How does a small helical protein hold on to a surface that mixes oily side chains with charged and polar ones? It must cover the hydrophobic groups without crowding them or stranding a charge. The target here is a nuclear transport factor 2 family protein from a Betaproteobacteria bacterium, and the binder is an 80-residue, three-helix minibinder. All structures and outcomes below are model predictions, with no experiment behind them.

Target sequence: MMDTAAFIAAAESLSHQDLDRLLEFYADDCEFTDPFQTVRGKTAIRQVYSEMFTHLHGPRFRDLRLMGAATPGSSEVVIGWTFEFAIRPGKPPQQLRGCSRLCLNTLGKIQDHTDYWDGSRLMQAFPVVGPVIAWLRRKIAHPSSR

Starting binder: SEMREEVEELLELMIKFLENKIEKAENDPNSSEERLEELKEMLSQMKYMEKRFDKMEHSPAFFIALMMLVMEFVEDFAGQ

Backbone model:
């Protein structure tokens, strides 16, 4: 059985310099799924976590909690969280709420990790892509002094 | 896909637009130094993302950062 409190503590203290503490909870061949991708193996999962720090400023998980009652011997754990980050230093932090479903193997390691979060809010940018391209083409082709 | 190509084109156009804005601001003695630095920071981030676009497009963190940057650009220049 996985030590859920230790997993939560490792996730809350996750840093780009120390991904290995969290990764110790995973099976070597663990599958990880989120709304964008499915990857397999610790090396791929490490990259998923590393990219949070590479592309976002100050990424952190907050308010991690076990959702539901802990059942001894359960092979499934669901952890709710808030993911906080900013686009750049000095910009206001953003928050993304979600949860992780963790399925454990017989050694108590995470064999299947699925993240659930609302990607539809990010999809709100898609409708503006075309109109902004058209606007920019006009501004670049006809550079008025403004 | 078409969406990927559109987002890549958008990024290229935003970079060109910002480069033009920065050049004008550098040659204008009335320009705010704070505003110029803001434009340069935004440009730096866009160039960083352009350089990595082909290698990182499936990353949720990269996608989040890119879409937020697009919306920041729109708010700054087109949503006035």
């Amino acid at each position: 059985m996985m030590d859920t409190a230790a997993f939560i503590a490792a996730a809350e203290s996750l840093s780009h310099q120390d991904l290995d503490r969290l990764l110790e909870f995973y099976a070597d061949d663990c599958e990880f799924t989120d709304p964008f991708q499915t990857v397999r193996g610790k090396t791929a999962i490490r990259q998923v976590y590393s990219e949070m720090f590479t592309h976002l400023h100050g990424p952190r998980f907050r308010d991690l909690r076990l959702m539901g009652a802990a059942t001894p011997g359960s092979s499934e754990v669901v952890i709710g969280w808030t993911f906080e980050f900013a686009i750049r230093p000095g910009k206001p932090p953003q928050q993304l709420r979600g949860c992780s479903r963790l399925c454990l193997n017989t050694l108590g390691k995470i064999q299947d990790h699925t993240d659930y979060w609302d990607g539809s809010r990010l999809m709100q940018a898609f409708p503006v892509v075309g109109p902004v391209i058209a606007w920019l083409r006009r501004k670049i082709a006809h550079p008025s002094s403004r | 896909s078409e969406m990927r190509e559109e987002v890549e084109e958008l990024l290229e156009l935003m970079i060109k637009f910002l480069e033009n804005k920065i050049e004008k601001a550098e040659n204008d003695p009335n320009s705010s130094e704070e505003r110029l630095e803001e434009l340069k920071e935004m440009l730096s981030q866009m160039k960083y993302m352009e350089k990595r676009f082909d290698k990182m497009e499936h990353s949720p963190a990269f996608f989040i950062a890119l879409m937020m940057l697009v919306m920041e650009f729109v708010e700054d220049f087109a949503g006035q």

Each design applies changes to the current lead, initially the starting binder, and is compared with it. Only a design that ranks better is carried forward.

What does p.Gln45Tyr do in helix 2?

Result: It is expected to hurt. Tyrosine keeps the hydrogen bond to the target's Ile87 backbone and adds one to the His55 backbone, but loses glutamine's bond to Arg88. Binder Tyr48 also stops packing against His55, so the ring may disturb a polar arrangement that suits glutamine.

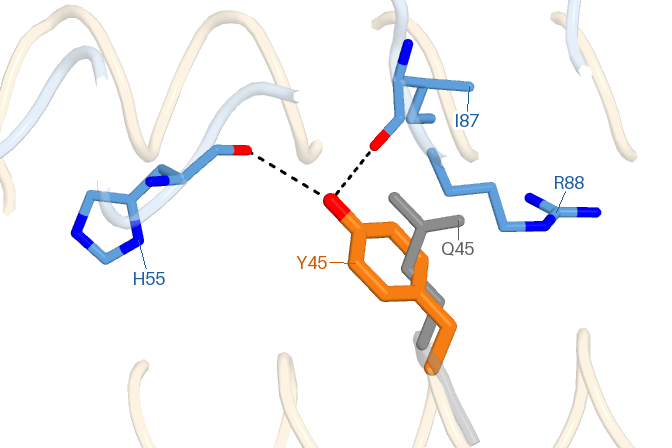
The p.Gln45Tyr change near target His55, Ile87 and Arg88, with the old side chain gray, the new one orange and target residues blue. These views use one predicted model apiece and draw its polar contacts as dashes; only those that persist from model to model count as bonds in the text.

How do p.Pro60Ile, p.Phe62Leu and p.Met71Tyr fare together in helix 3?

Result: Predicted affinity falls sharply. In the lead, Pro60 meets target Phe36, Gln37 and Trp117, Phe62 meets His55, and Met71 meets Ala125. The variant cannot be placed reliably, so its contacts cannot identify the harmful change.

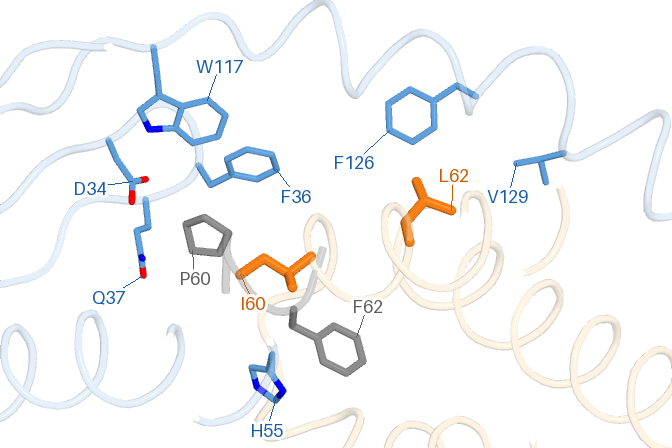
The p.Pro60Ile and p.Phe62Leu changes, overlaid on the earlier pose, near target Phe36, His55 and Trp117.

What follows from p.His58Ser, in the loop before helix 3, with p.Phe62Thr?

Result: The design ranks far worse. No dependable complex emerges. His58 only grazes target Phe36 and Gln37, whereas Phe62 rests against His55. Small, polar threonine may cover that ring poorly, though the loop change could also matter.

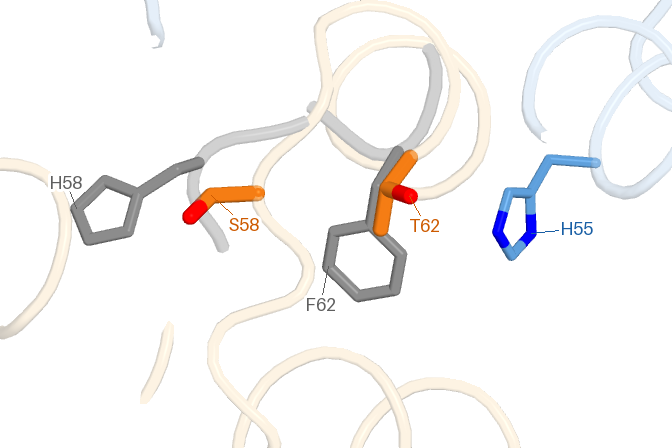
The p.Phe62Thr and p.His58Ser changes, with target His55.

What does p.Phe62Leu do alone?

Result: Predicted affinity is essentially unchanged. Leucine packs against target His55 as phenylalanine does, so an aromatic ring seems unnecessary. The earlier three-change loss therefore probably involves Ile60, Tyr71 or the combination.

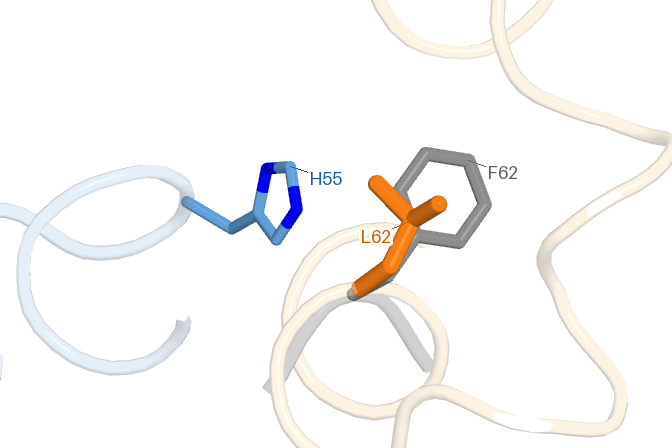
The p.Phe62Leu change beside target His55.

How does helix 3 respond to p.Leu69Phe?

Result: It is predicted to diminish binding severely. Leu69 lies against target Ile87, but with phenylalanine the binder's placement becomes uncertain. Both side chains are hydrophobic, so the likelier problem is fitting a larger, rigid ring.

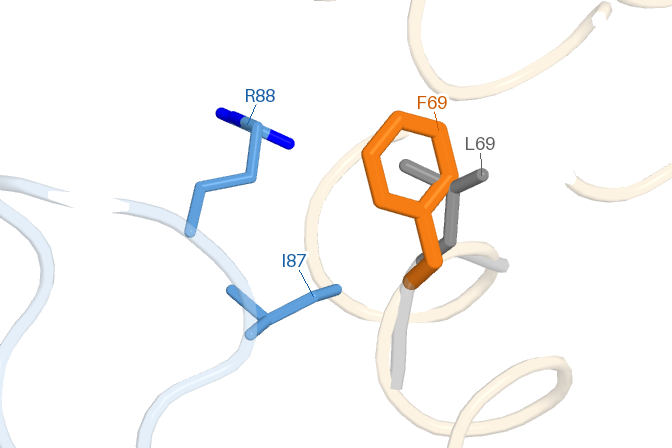
The p.Leu69Phe change, overlaid on the earlier pose, near target Ile87 and Arg88.

What comes of p.Asn20Met in helix 1 with p.Ala65Leu in helix 3?

Result: The design ranks better and becomes the current lead. Asn20 has no lasting target contact, while methionine reaches Ile140 and Pro143. Ala65 only skims target His55, Leu56 and Ile87, while leucine settles against His55 and Ile87. Both plausibly fill vacant space with nonpolar surface, and neither can claim sole credit. Binder Pro60 also trades target Trp117 for Asp34.

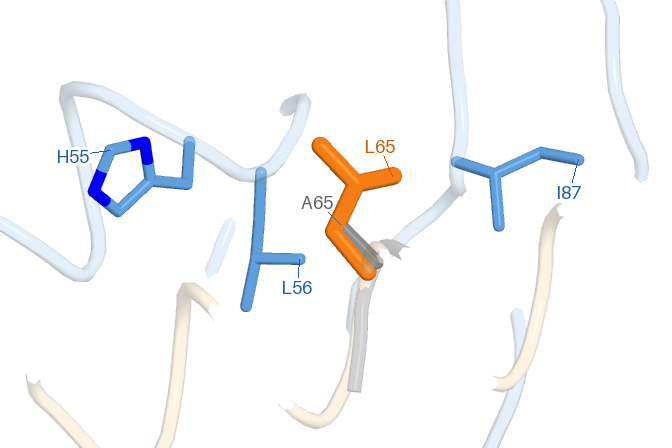
The p.Ala65Leu change among target His55, Leu56 and Ile87.

What happens with p.Leu10Val in helix 1, plus p.Pro60Glu and p.Leu69Phe?

Result: Predicted affinity drops steeply. The model finds no trustworthy arrangement. Valine shortens a side chain that covers target Val129, Val132 and Ile133, and glutamate would put negative charge near target Asp34. Phe69 is already damaging alone, however, so the other changes cannot be judged.

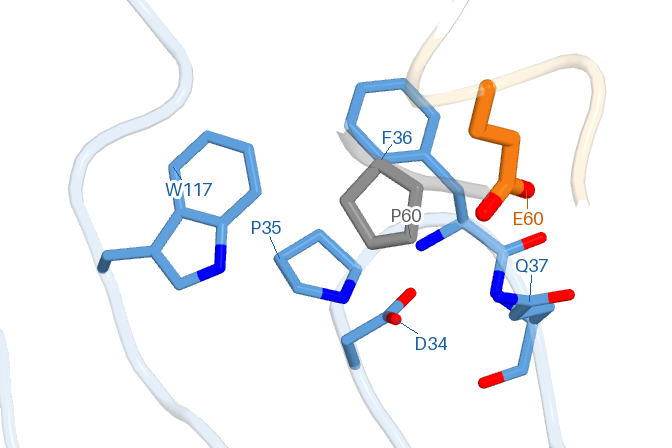
The p.Pro60Glu change, overlaid on the earlier pose, near target Asp34, Phe36 and Trp117.

How does p.Arg52Asn in helix 2 combine with p.Leu65Gln and p.Met68Lys in helix 3?

Result: The combination is expected to hurt greatly. Its binding position is unresolved. Arg52 only brushes target His55, but Leu65 covers His55 and Ile87, and Met68 meets Phe85, Ile87 and Gln94. Burying an amide and a charge in this largely hydrophobic patch is a plausible cause.

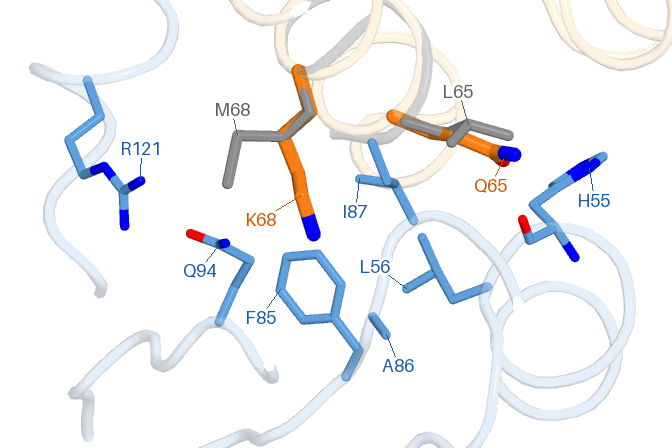
The p.Met68Lys and p.Leu65Gln changes, overlaid on the earlier pose, near target His55, Phe85 and Ile87.

What is the effect of p.Met71Ile in helix 3?

Result: The ranking hardly moves. Methionine packs against target Ala125, whereas isoleucine only skirts Arg121, Leu122 and Ala125. Binder Ile64 meanwhile exchanges target Leu122 for Leu96. Close packing at position 71 seems dispensable here.

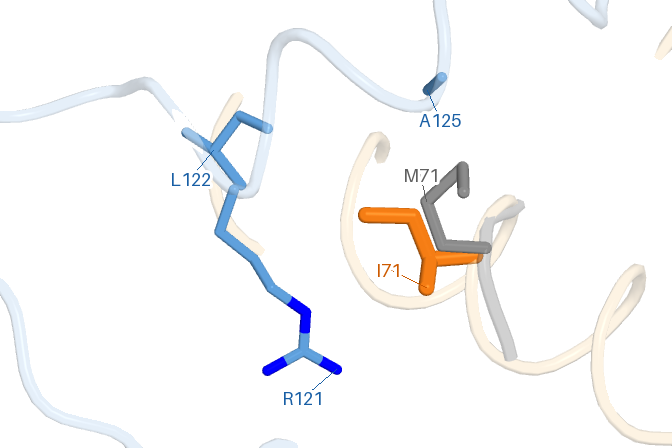
The p.Met71Ile change near target Arg121, Leu122 and Ala125.

What do p.Gln45Glu and, late in helix 3, p.Phe77Met do?

Result: Predicted affinity falls. Glutamate bonds to target His57 but gives up glutamine's hydrogen bonds to Arg88 and the Ile87 backbone, and binder Tyr48 loses His55. Position 77 contacts target Trp135 either way. The disrupted polar network is the likelier cause, though it is not isolated.

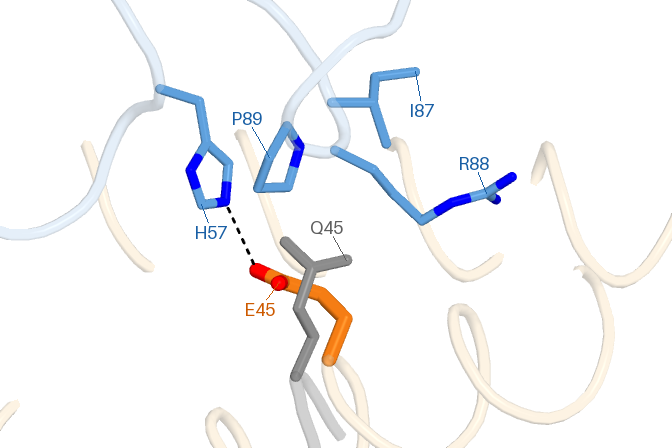
The p.Gln45Glu change near target His57, Ile87 and Arg88.

Where does p.Val70Ile in helix 3 leave the design?

Result: It is predicted to boost binding, giving a new lead. Valine scarcely reaches target Ala125, while isoleucine packs against it, and binder Arg52 gains contact with His55. One extra carbon apparently closes a small gap while preserving the branched, nonpolar character.

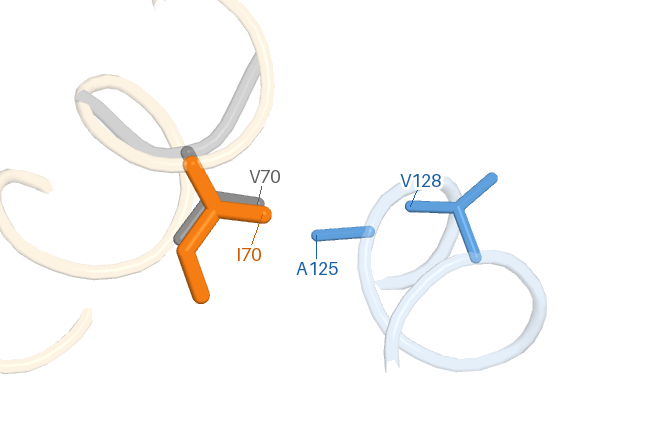
The p.Val70Ile change near target Ala125 and Val128.

How do p.Leu13Phe and p.Lys24Phe in helix 1 fare with p.Tyr48Met in helix 2?

Result: The design is far inferior by the score. Phe13 keeps leucine's contacts with target Ile133, Leu136 and Ile140 and adds Arg137, while position 24 stays peripheral. Met48 still touches target His55 but lacks tyrosine's hydrogen bond to it. Binder Met67 and Met71 also lose target Ala125. The missing bond or a shift caused by added bulk could be responsible.

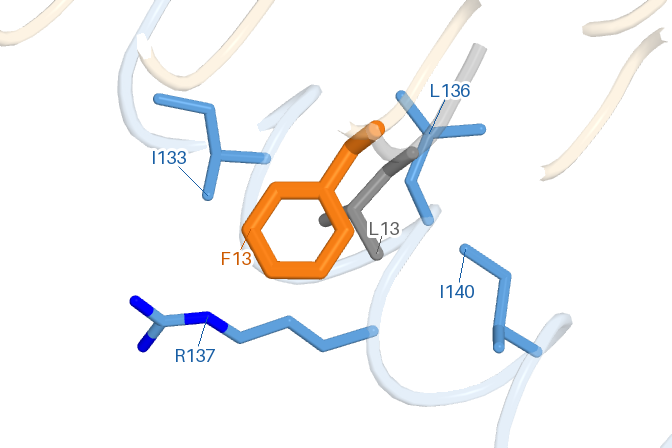
The p.Leu13Phe change among target Ile133, Leu136, Arg137 and Ile140.

What about p.Lys16Gln in helix 1 with p.Glu41Asp in helix 2?

Result: Predicted binding holds level. Gln16 sits closer against target Ile140 than lysine does, and either acid at 41 only grazes Arg88. These modest swaps at the interface's edge seem to matter little.

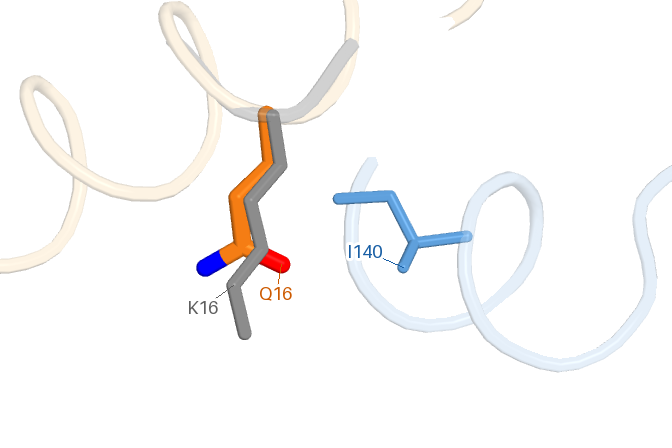
The p.Lys16Gln change beside target Ile140.

What follows from p.Arg52Met, p.Ser59Ala in the loop and p.Ala61Val early in helix 3?

Result: The design ranks much worse. It has no reliable modelled placement. Arg52 rests on target His55 in the lead, alanine cannot make Ser59's side-chain hydrogen bond to Glu51, and valine may crowd Ala61's place against His55 and Leu56. Their effects cannot be separated.

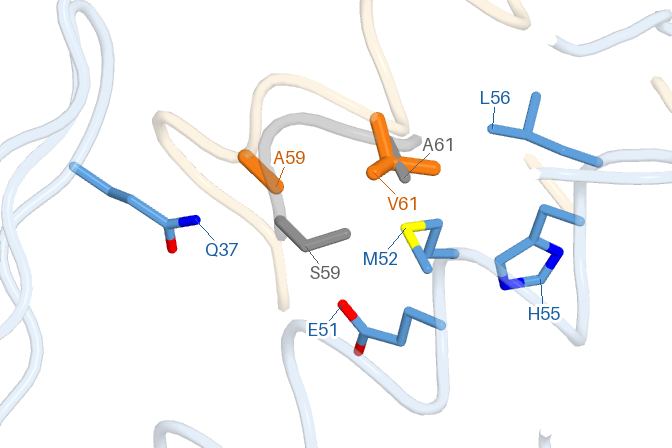
The p.Ala61Val and p.Ser59Ala changes near target Glu51, His55 and Leu56.

How does helix 3 take p.Met67Phe with p.Glu72Asp?

Result: The pair is predicted to diminish binding greatly. Phe67 keeps methionine's contacts with target Leu122 and Ala125 but loses Phe126. Asp72 retains the salt bridges to target Arg88 and Lys91 and adds contact with Ile87. A stiffer ring and a shorter acid might strain the fit, but the contacts do not explain so large a loss.

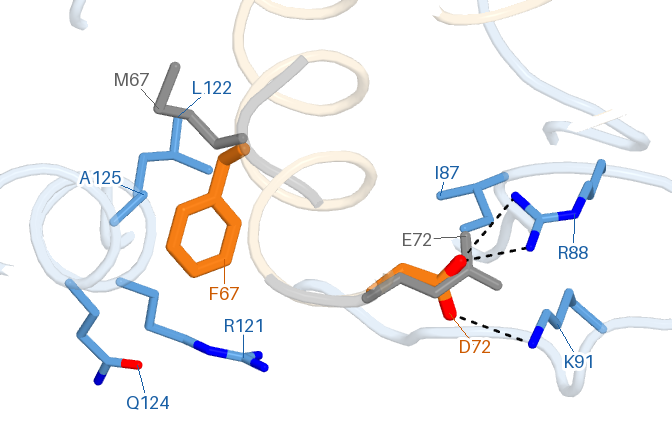
The p.Met67Phe and p.Glu72Asp changes near target Arg88, Lys91, Leu122 and Ala125.

What do p.Phe17Tyr in helix 1 and p.Ala78Leu at the end of helix 3 produce?

Result: Predicted affinity rises, and this becomes the current lead. Tyr17 preserves phenylalanine's packing against target Trp135, Leu136 and Lys139. Leu78 lies against Trp135, which alanine hardly reaches, and binder Glu41 gains a salt bridge to Arg88. Better coverage of the tryptophan is a reasonable explanation, though neither change is tested alone.

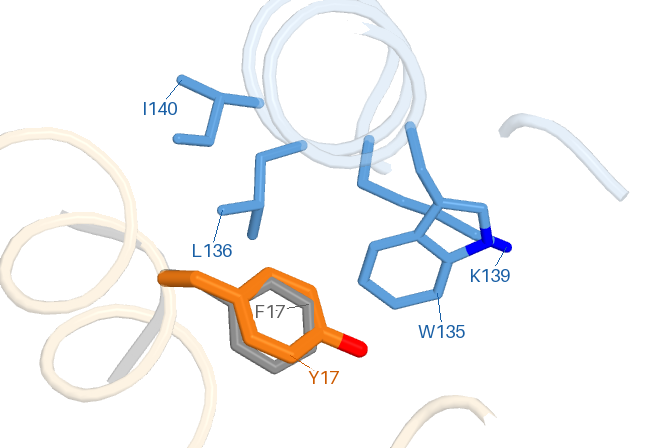
The p.Phe17Tyr change near target Trp135, Leu136 and Lys139.

What happens when p.Met67Phe accompanies p.Leu78Pro?

Result: The design ranks worse. Phe67 adds target Ala125 to Leu122 and Phe126, but binder Ile70 loses Ala125, Met68 loses Leu122 and Met3 loses Phe126. The ring may displace its neighbours. Pro78 still touches target Trp135, yet proline can distort a helix, so either change may contribute.

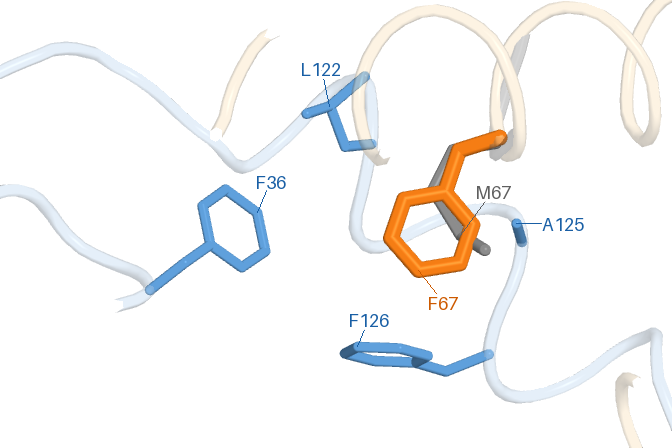
The p.Met67Phe change among target Phe36, Leu122, Ala125 and Phe126.

How do p.Val7Leu in helix 1, p.Glu41Asp and p.Pro60Thr perform together?

Result: They are expected to help, and the design takes the lead. Pro60 packs against target Asp34 and Phe36. Threonine keeps both, adds Gln37 and Trp117, and hydrogen-bonds to Asp34 and Gln37, its hydroxyl and methyl suiting this mixed patch. Position 7 still only brushes target Val129, and Asp41 gives up the Arg88 salt bridge. Thr60 is thus the likeliest contributor, although not isolated.

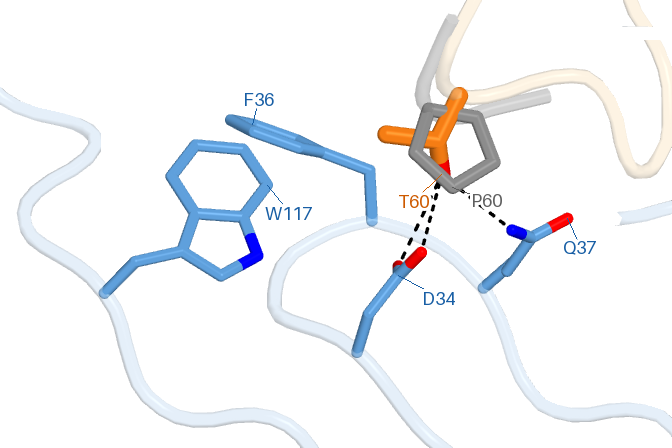
The p.Pro60Thr change among target Asp34, Phe36, Gln37 and Trp117.

What does p.Lys16Gln do by itself?

Result: The ranking stays about the same. Both side chains lie against target Ile140, suggesting that their carbon stems provide the contact and that the charge matters little.

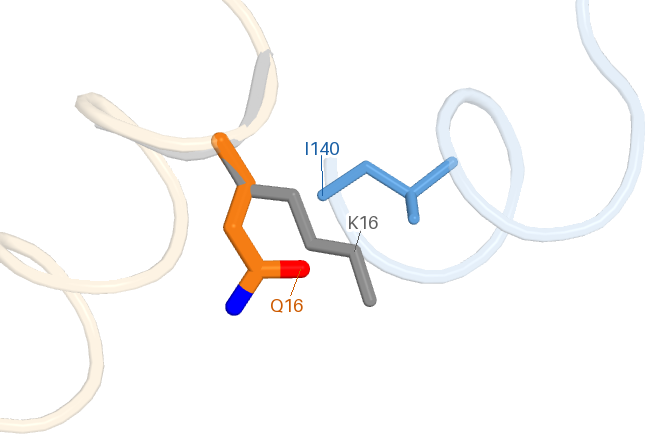
The p.Lys16Gln change with target Ile140.

The best design overall carries p.Val7Leu, p.Phe17Tyr, p.Asn20Met, p.Glu41Asp, p.Pro60Thr, p.Ala65Leu, p.Val70Ile and p.Ala78Leu. It ranks far better than the start, and its interface is predicted with confidence.

Final binder: SEMREELEELLELMIKYLEMKIEKAENDPNSSEERLEELKDMLSQMKYMEKRFDKMEHSTAFFILLMMLIMEFVEDFLGQ

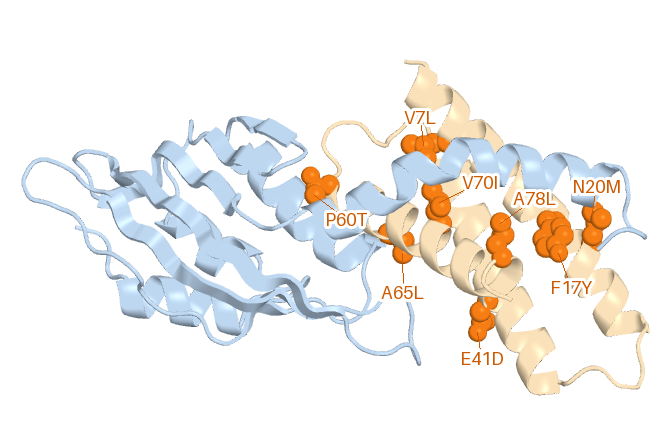
The whole final complex, with the target pale blue, the binder pale orange and side chains that differ from the start as orange spheres.

The predictions favor well-fitted hydrophobic coverage of this target. In binder helix 1, Leu10, Leu13, Tyr17 and Met20 follow the target from Val129 to Pro143. In helix 3, Phe63, Ile64, Leu65, Met67 and Met68 cover target Phe36, Phe85, Ile87, Leu122 and Phe126, while Phe73 and Leu78 meet Trp135. Isoleucine is preferred to valine at 70, and either phenylalanine or leucine serves at 62.

They also favor specific polar partners: binder Gln45 for target Arg88 and the Ile87 backbone, Tyr48 for His55, Ser59 for Glu51, Thr60 for Asp34 and Gln37, and Glu72 for Arg88 and Lys91. Binder positions 16, 41 and 71 tolerate the modest swaps tried there.

The clearest things to avoid are phenylalanine at binder position 69 and tyrosine at 45. With less certainty, because they appear only in combinations, the predictions also disfavor phenylalanine at 67, polar or charged groups at 65 and 68, glutamate at 45 or 60, and the loss of the hydroxyls at 48 and 59.